Replacements in an 85-residue minibinder against a Hiran domain protein

The target is a Hiran domain protein from Flavobacteriales, possibly one domain of the full sequence: MKRLDFIKAFGLGSTGLVIPQTNFAQKPIKIYDNYIKGLTHYDLNKVKKQMSVGDALLLRRERENIYDSFAVAVFYDTKKLGYLPAYENVVISNLLEQGVKLNGFVSKLNLQDVYQAVSIEIYANIVVESPSMIQTDLLEHRADDAIDKYRKGPFF
The starting minibinder, which serves as the first template, is: MKLLSKEEKAKIAKDILEEEFKKVDPSARVSAEQDENGNYFLIARFSDGREIRFLVLFPRDENAVMVKYYDVSGREKHQIIELAR

In silico complex, binder last:
């Protein structure tokens, strides 16, 4: 059963809870979030002082990677930060191979943490043909036993 | 060609968002603000005193920003704002 939950999101009537659609033809869908792996091995120290949450991150397929056929490198501007985790990069890797436009952003910064200093969120912009588009937020957490069967290895 | 800065993008997005909100609340105002960590926000203020805070995300495409906000249930919401002139 559908409710007008988005109307209540901001404590306003129906008008203040939904950004009007006149300028927004596409819906961004968050398809991934996690820490960037390998941060100690690349160029984080060269760019960490200029990074802010919401800054763009560039995703590049690394087809030449002999340790992971699905490797996806992450860059801030021209500087390599690391990789998407190998145990869950297959979907993103395949989308990039097909030329799907993905937008990566810095989602969390904890620069005193050596291994989890930078988090990424990845969005795909989806054009919905259905006139009754329903926004469904995922509030679930993965089960503890969700196992990534496509990638095995420690780090890149 | 000169690229728009994050500040310039946020200011344009602020104006677009304010225009849209004014269609339903003529007294609505939106400000673009930057916190101490350099993060950009748009803050919509309405006639009933309520505020909506939007975190600004900057895709590499210079013609748009994305905003992140939370509904009353704490659910994360996202919207694209095209920076058309």
């Amino acid at each position: 059963m559908k409710r007008l939950d988005f109307i209540k999101a901001f404590g306003l009537g129906s008008t203040g809870l939904v950004i009007p659609q006149t300028n927004f033809a596409q819906k961004p869908i968050k398809i991934y979030d996690n820490y960037i792996k390998g941060l100690t091995h690349y160029d984080l120290n060269k760019v960490k002082k200029q990074m802010s949450v919401g800054d763009a991150l560039l995703l590049r397929r690394e087809r030449e990677n002999i340790y992971d056929s699905f490797a996806v490198a992450v860059f801030y501007d021209t500087k390599k930060l690391g990789y998407l985790p190998a145990y869950e990069n297959v979907v993103i890797s395949n989308l990039l191979e097909q030329g799907v436009k993905l937008n990566g952003f810095v989602s969390k910064l904890n620069l005193q943490d050596v291994y989890q200093a930078v988090s990424i969120e990845i969005y795909a912009n989806i054009v919905v043909e259905s006139p009754s588009m329903i926004q469904t937020d995922l509030l679930e957490h993965r089960a503890d036993d969700a196992i990534d069967k496509y990638r095995k290895g420690p780090f890149f | 060609m000169k690229l728009l800065s994050k500040e310039e993008k946020a200011k344009i997005a602020k104006d677009i968002l304010e225009e849209e909100f004014k269609k339903v609340d003529p007294s609505a105002r939106v400000s673009a603000e930057q916190d101490e960590n350099g993060n950009y926000f748009l803050i919509a203020r309405f006639s009933d005193g309520r505020e909506i805070r939007f975190l600004v995300l900057f895709p590499r495409d210079e013609n748009a920003v994305m905003v992140k906000y939370y509904d009353v249930s704490g659910r994360e919401k996202h919207q694209i704002i095209e920076l058309a002139r």
Every structure and every binding effect described here is computed by a model, and none of it is an experimental finding.

The first design carries I80Y, in strand 5 of the binder. The predicted binding is improved relative to the template. I80 packs on the target's P28, and Y80 keeps that contact while the modelled pose shifts. Elsewhere, the binder's R75 no longer packs on L139 of the target, and K77 no longer packs on D137. A likely reason for the gain is that a large aromatic ring offers proline more surface than isoleucine does. I80Y is carried forward, and the template now has Y80.

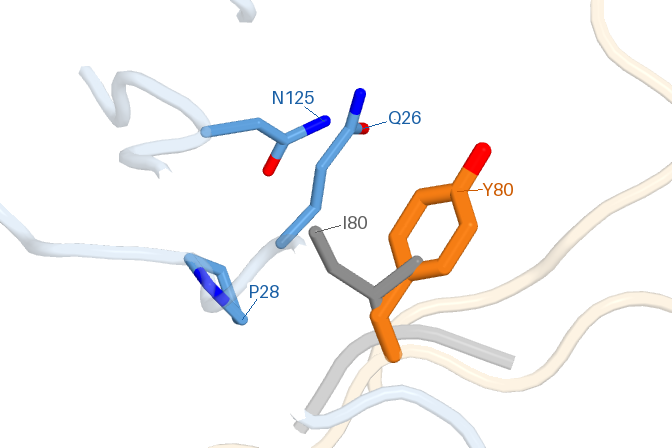
Close-up of I80Y, with the old side chain in gray, the new one in orange and the target's Q26, P28 and N125 in blue. These views use one predicted model apiece and draw its polar contacts as dashes; a bond that most other predictions lack is treated as absent in the text.

The next design joins K6M, in helix 1, with E76K, in strand 5. For K6M/E76K, the predicted direction of binding to the target is steeply downward. In the template K6 forms a salt bridge with the target's D55, and E76 forms one with K30 while also lying close to the like-charged E121. With both replacements the model no longer places the binder reliably, so there are no new contacts to read. Methionine cannot replace the charge pairing at D55, and lysine at position 76 would bring a positive charge towards K30, so the loss of both salt bridges probably contributes. The pair does not show which replacement matters more. The template is kept.

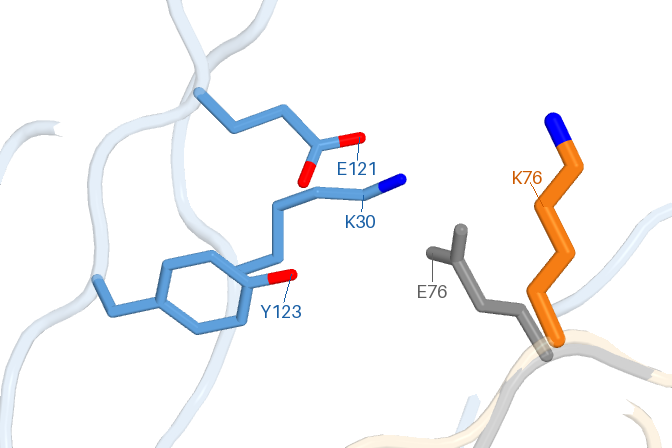
Close-up of E76K laid onto the earlier design's pose, with the target's K30, E121 and Y123.

The following design carries L57E, in strand 3. Our model estimates that L57E greatly diminishes binding. L57 packs on two aromatic residues of the target, F105 and Y123, and with glutamate in its place no dependable pose is predicted. The probable cause is that a charged side chain is poorly suited to a site where the leucine meets aromatic rings. The template keeps L57.

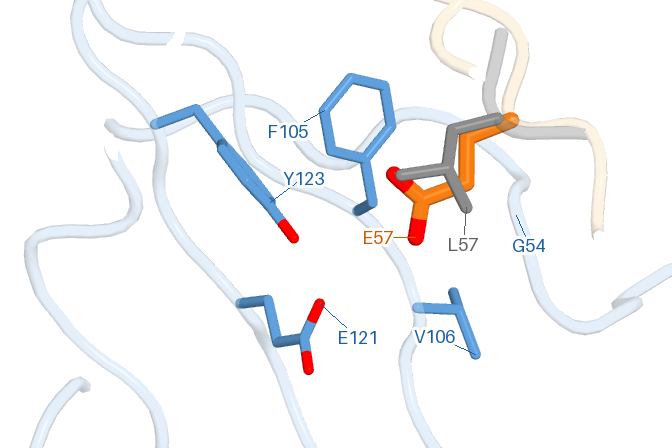
Close-up of L57E laid onto the earlier design's pose, with the target's G54, F105, V106, E121 and Y123.

Helix 1 is then trimmed by L17A. This replacement likely makes the binder neither tighter nor looser than the template, as far as the model can tell. In the template L17 has no steady contact with the target, and A17 has none either. The pose shifts, and the binder's L57 gains packing on the target's G54. The near-neutral result is consistent with a side chain that contributes little to the modelled interface. L17A is not carried forward.

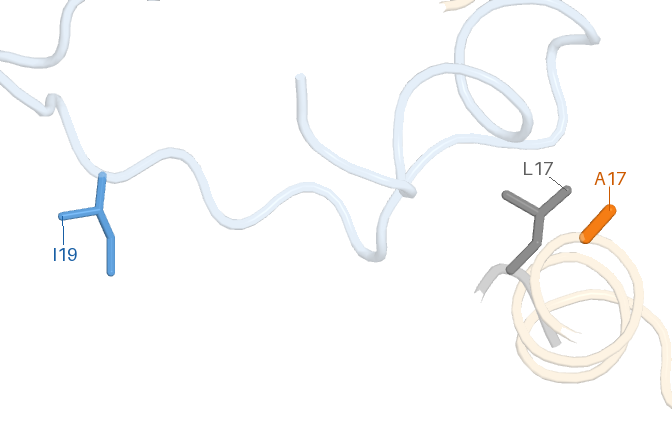
Close-up of L17A, with the target's I19.

Position 6 returns in the next design, K6Y/Y80T, which also alters the tyrosine in strand 5. The double substitution is predicted to reduce affinity for the target severely. K6 pairs with the target's D55 and Y80 packs on P28; after the change the model gives no pose that can be trusted. Tyrosine carries no charge to pair with D55, and threonine is much smaller than tyrosine, so either change could plausibly hurt. The two are not tested apart, and the template stays as it is.

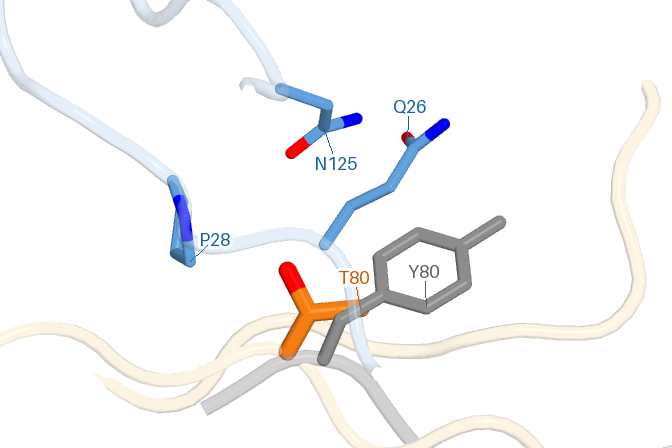
Close-up of Y80T, with the target's Q26, P28 and N125.

L57M revisits strand 3 with another nonpolar side chain. The predicted binding is improved relative to the template. M57 keeps the packing of L57 on the target's F105 and Y123 and adds G54. The pose shifts, and the binder's F21, in helix 1, comes to pack on the target's L17. The longer, unbranched side chain may reach this surface more fully while remaining nonpolar. L57M is carried forward, so the template now has M57 and Y80.

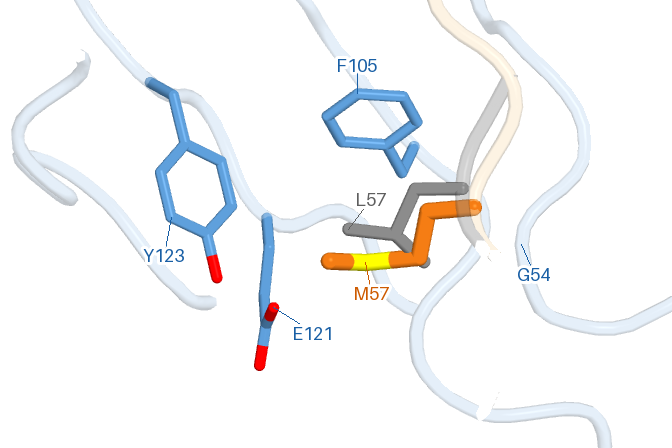
Close-up of L57M, with the target's G54, F105, E121 and Y123.

M57Q then changes the same position in this new template. The predicted direction of binding to the target is downward. Q57 still packs on the target's G54 and F105 but loses Y123, and the pose shifts. Glutamine is similar in length to methionine, so its polarity is the likelier reason for the weaker result. The template keeps M57.

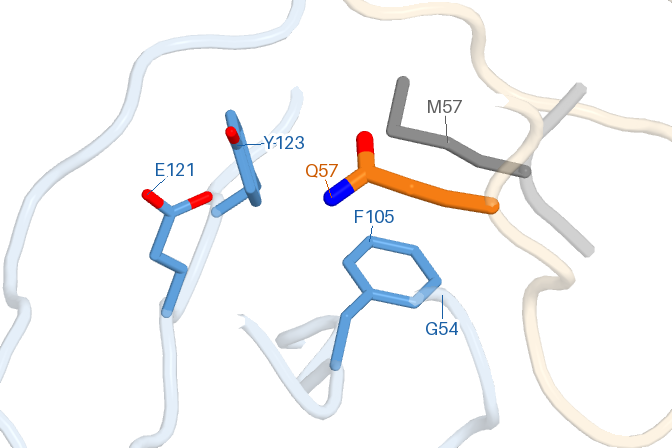
Close-up of M57Q, with the target's G54, F105, E121 and Y123.

I16E places a charge in helix 1. Our model estimates that I16E leaves binding about unchanged. Neither I16 nor E16 has a steady contact with the target. The pose nevertheless shifts: the binder's F54 gains packing on F10, and H78 gains a hydrogen bond to Y123. In exchange, F21 leaves the target's L17, Q79 leaves I19, and H78 gives up its hydrogen bond to the backbone of P28. These gains and losses may roughly offset one another. I16E is not carried forward.

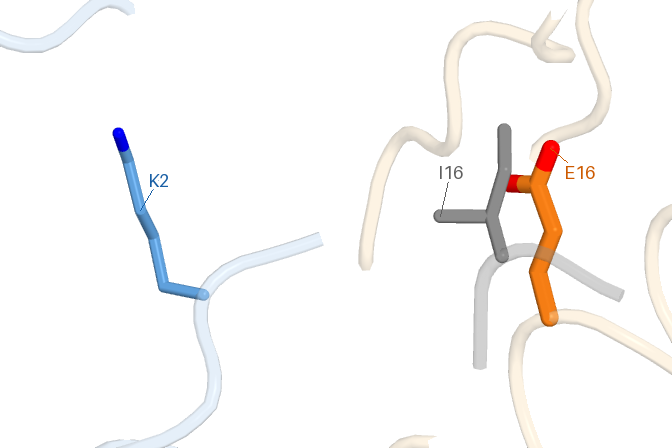
Close-up of I16E, with the target's K2.

The next design pairs R60W, in a loop, with E82Q, in strand 5. Together they likely make the binder neither tighter nor looser than the template, according to the prediction. R60 packs on the target's L58, and W60 adds A56. E82 lies only at the margin of F24, and Q82 has no steady contact. In the shifted pose Y80 gains hydrogen bonds to the target's N103 and N125, and H78 gains one to Y123 but loses the one to the backbone of P28. M57 also loses its packing on Y123, which may cancel some of the benefit. The template keeps R60 and E82.

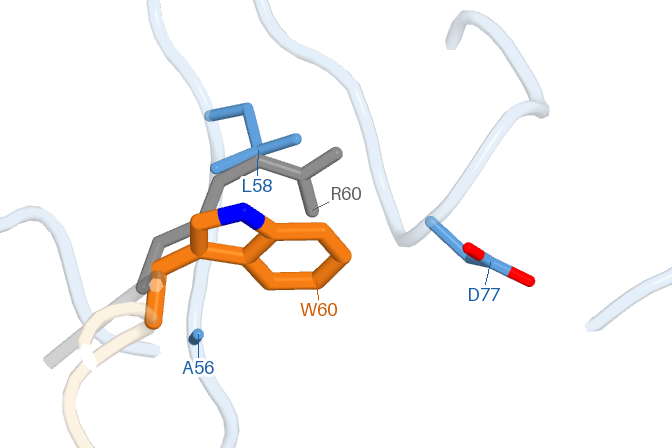
Close-up of R60W, with the target's A56, L58 and D77.

F41Y, in strand 2, and H78A, in strand 5, are tested together. The F41Y/H78A substitution is predicted to enhance affinity for the target. F41 has no steady contact, whereas Y41 packs on the target's F156. H78 packs on Y123 and its side chain hydrogen bonds to the backbone of P28; A78 loses that bond but packs on both residues. In the new pose F54 gains F10, while F21 loses L17 and Q79 loses I19. The added aromatic contact at F156 may help, but the pair does not separate it from the effect of the smaller residue at 78. Both replacements are carried forward, joining M57 and Y80 in the template.

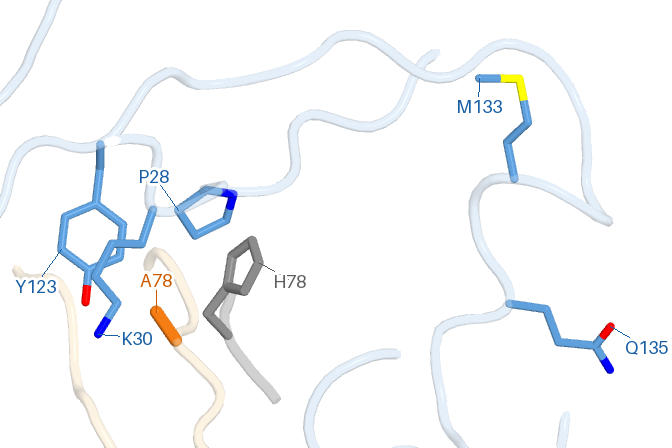
Close-up of H78A, with the target's P28, K30, Y123, M133 and Q135.

F58Q, in a loop, is combined with K77M, in strand 5. The predicted binding is weakened relative to the template. The backbone hydrogen bond between position 58 and the target's G54 survives the change to glutamine. K77, however, exchanges its salt bridge with D137 for packing of M77 on Q135. Y80 gains packing and a hydrogen bond at N125, while M57 loses Y123. Loss of the charge pairing at D137 is a plausible contributor, although F58Q cannot be cleared. Neither replacement is kept.

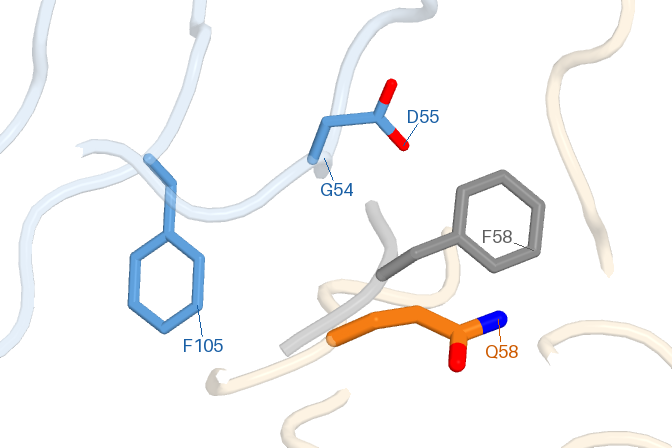
Close-up of F58Q, with the target's G54, D55 and F105.

E82D shortens an acidic side chain in strand 5. For this replacement the predicted direction of binding to the target is essentially none. Neither E82 nor D82 has a steady contact with the target, and the negative charge is retained, so little change is unsurprising. The template keeps E82.

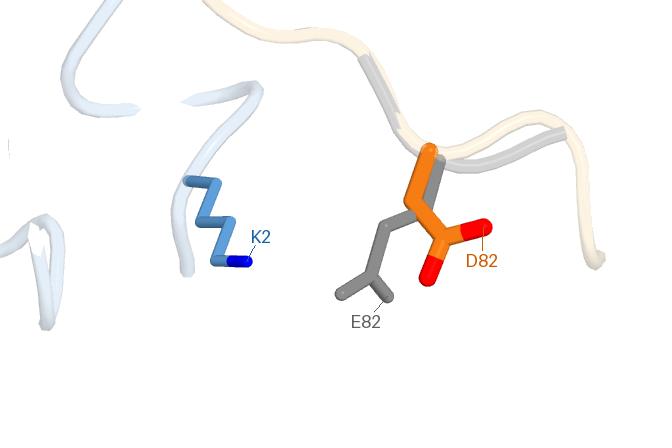
Close-up of E82D, with the target's K2.

E20L, in helix 1, is joined with N39R, in strand 2. Our model estimates that E20L/N39R does not appreciably change binding. E20 has no steady contact, while L20 packs on the target's F6, I7, I19 and F24. N39 packs on V53 and its side chain hydrogen bonds to the backbone of that residue; R39 retains only the packing. The pose shifts, bringing I16 onto F24, F21 onto L12 and D71 onto A9, but G38 loses a backbone hydrogen bond to S52 and L55 loses V53. The new nonpolar contacts around the helix may be offset by losses around S52 and V53. The template is unchanged.

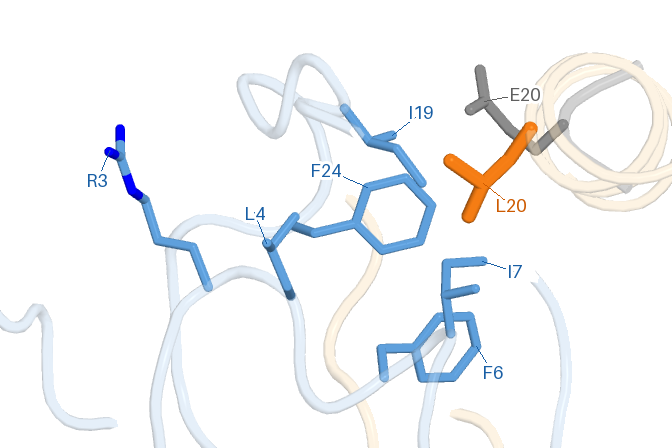
Close-up of E20L, with the target's R3, L4, F6, I7, I19 and F24.

R60L returns to the loop position changed earlier to tryptophan. It likely makes the binder neither tighter nor looser than the template, again by prediction. R60 makes only marginal contact with the target's A56, L58, D77 and K101, whereas L60 packs on A56 and L58 in a shifted pose. The firmer packing brings no clear predicted gain, and the contacts do not explain why. R60 stays.

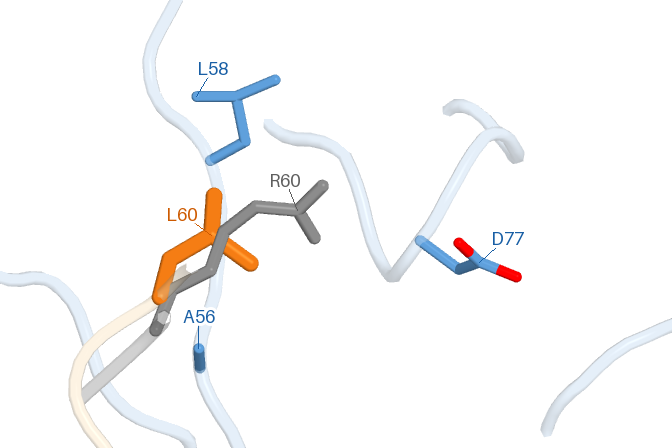
Close-up of R60L, with the target's A56, L58 and D77.

M66T and Y69F both fall in strand 4. The M66T/Y69F substitution is predicted to enhance affinity for the target. M66 packs on the target's P28, F105 and Y123, and T66 keeps the first two. Y69 packs on F6 and F10, whereas F69 packs on D137 and L138. As the pose shifts, I16 gains F24, Y80 gains packing on N125, and E82 gains a backbone hydrogen bond to N23. The contacts gained elsewhere may outweigh the loss of Y123 at position 66, but the two replacements cannot be credited separately. Both are carried forward.

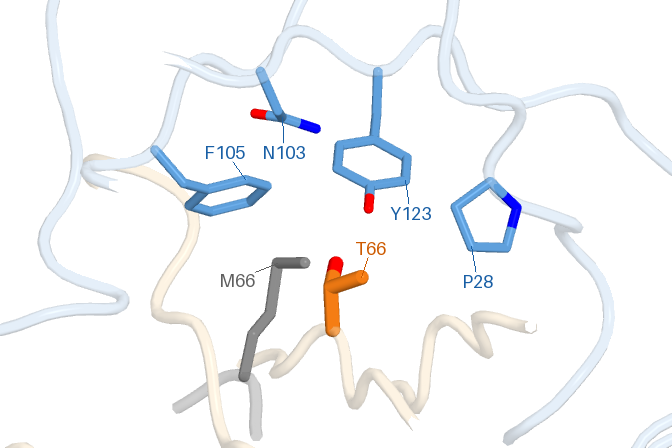
Close-up of M66T, with the target's P28, N103, F105 and Y123.

This last template is the best design overall, with a large predicted improvement over the starting minibinder. It combines F41Y, L57M, M66T, Y69F, H78A and I80Y: MKLLSKEEKAKIAKDILEEEFKKVDPSARVSAEQDENGNYYLIARFSDGREIRFLVMFPRDENAVTVKFYDVSGREKAQYIELAR

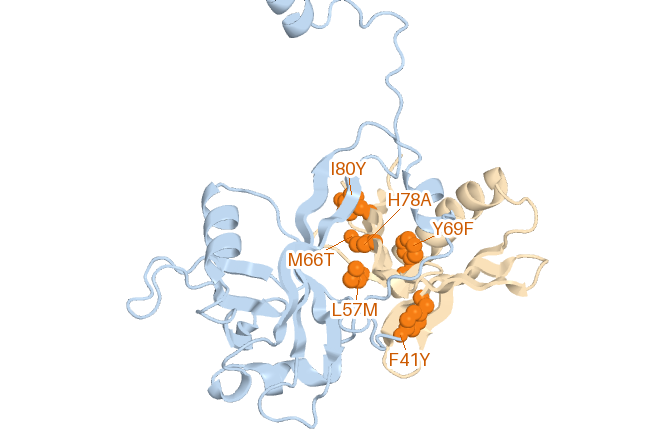
The whole final complex, with the target in pale blue, the binder in pale orange and the side chains that differ from the start as orange spheres.

Taken together, the predictions favor a nonpolar side chain at position 57, facing the target's G54, F105 and Y123. Methionine is preferred there to leucine, glutamine is weaker than methionine, and glutamate is strongly disfavored. At position 80 they favor tyrosine over isoleucine against P28; threonine looks risky, though it is tested only alongside a change at K6. Charge pairing also appears worth preserving: K6 with D55, E76 with K30 and K77 with D137 were each disturbed only in pairs of replacements, all predicted to be weaker, so their individual weights remain uncertain. In the final model K6 and E76 keep their salt bridges, K68 pairs with E121, E62 with K101 and R75 with D144. Alanine at 78, tyrosine at 41, threonine at 66 and phenylalanine at 69 are supported only as members of successful pairs. Position 60 tolerates arginine, leucine and, in a pair, tryptophan, while aspartate at 82, alanine at 17 and glutamate at 16 each had little predicted effect in the template where they were tried. For this target, then, the predictions favor nonpolar contact with F105 and Y123, an aromatic ring near P28 and charges that complement D55 and K30. They advise against placing polar or charged groups at position 57, and against giving up several salt bridges at once.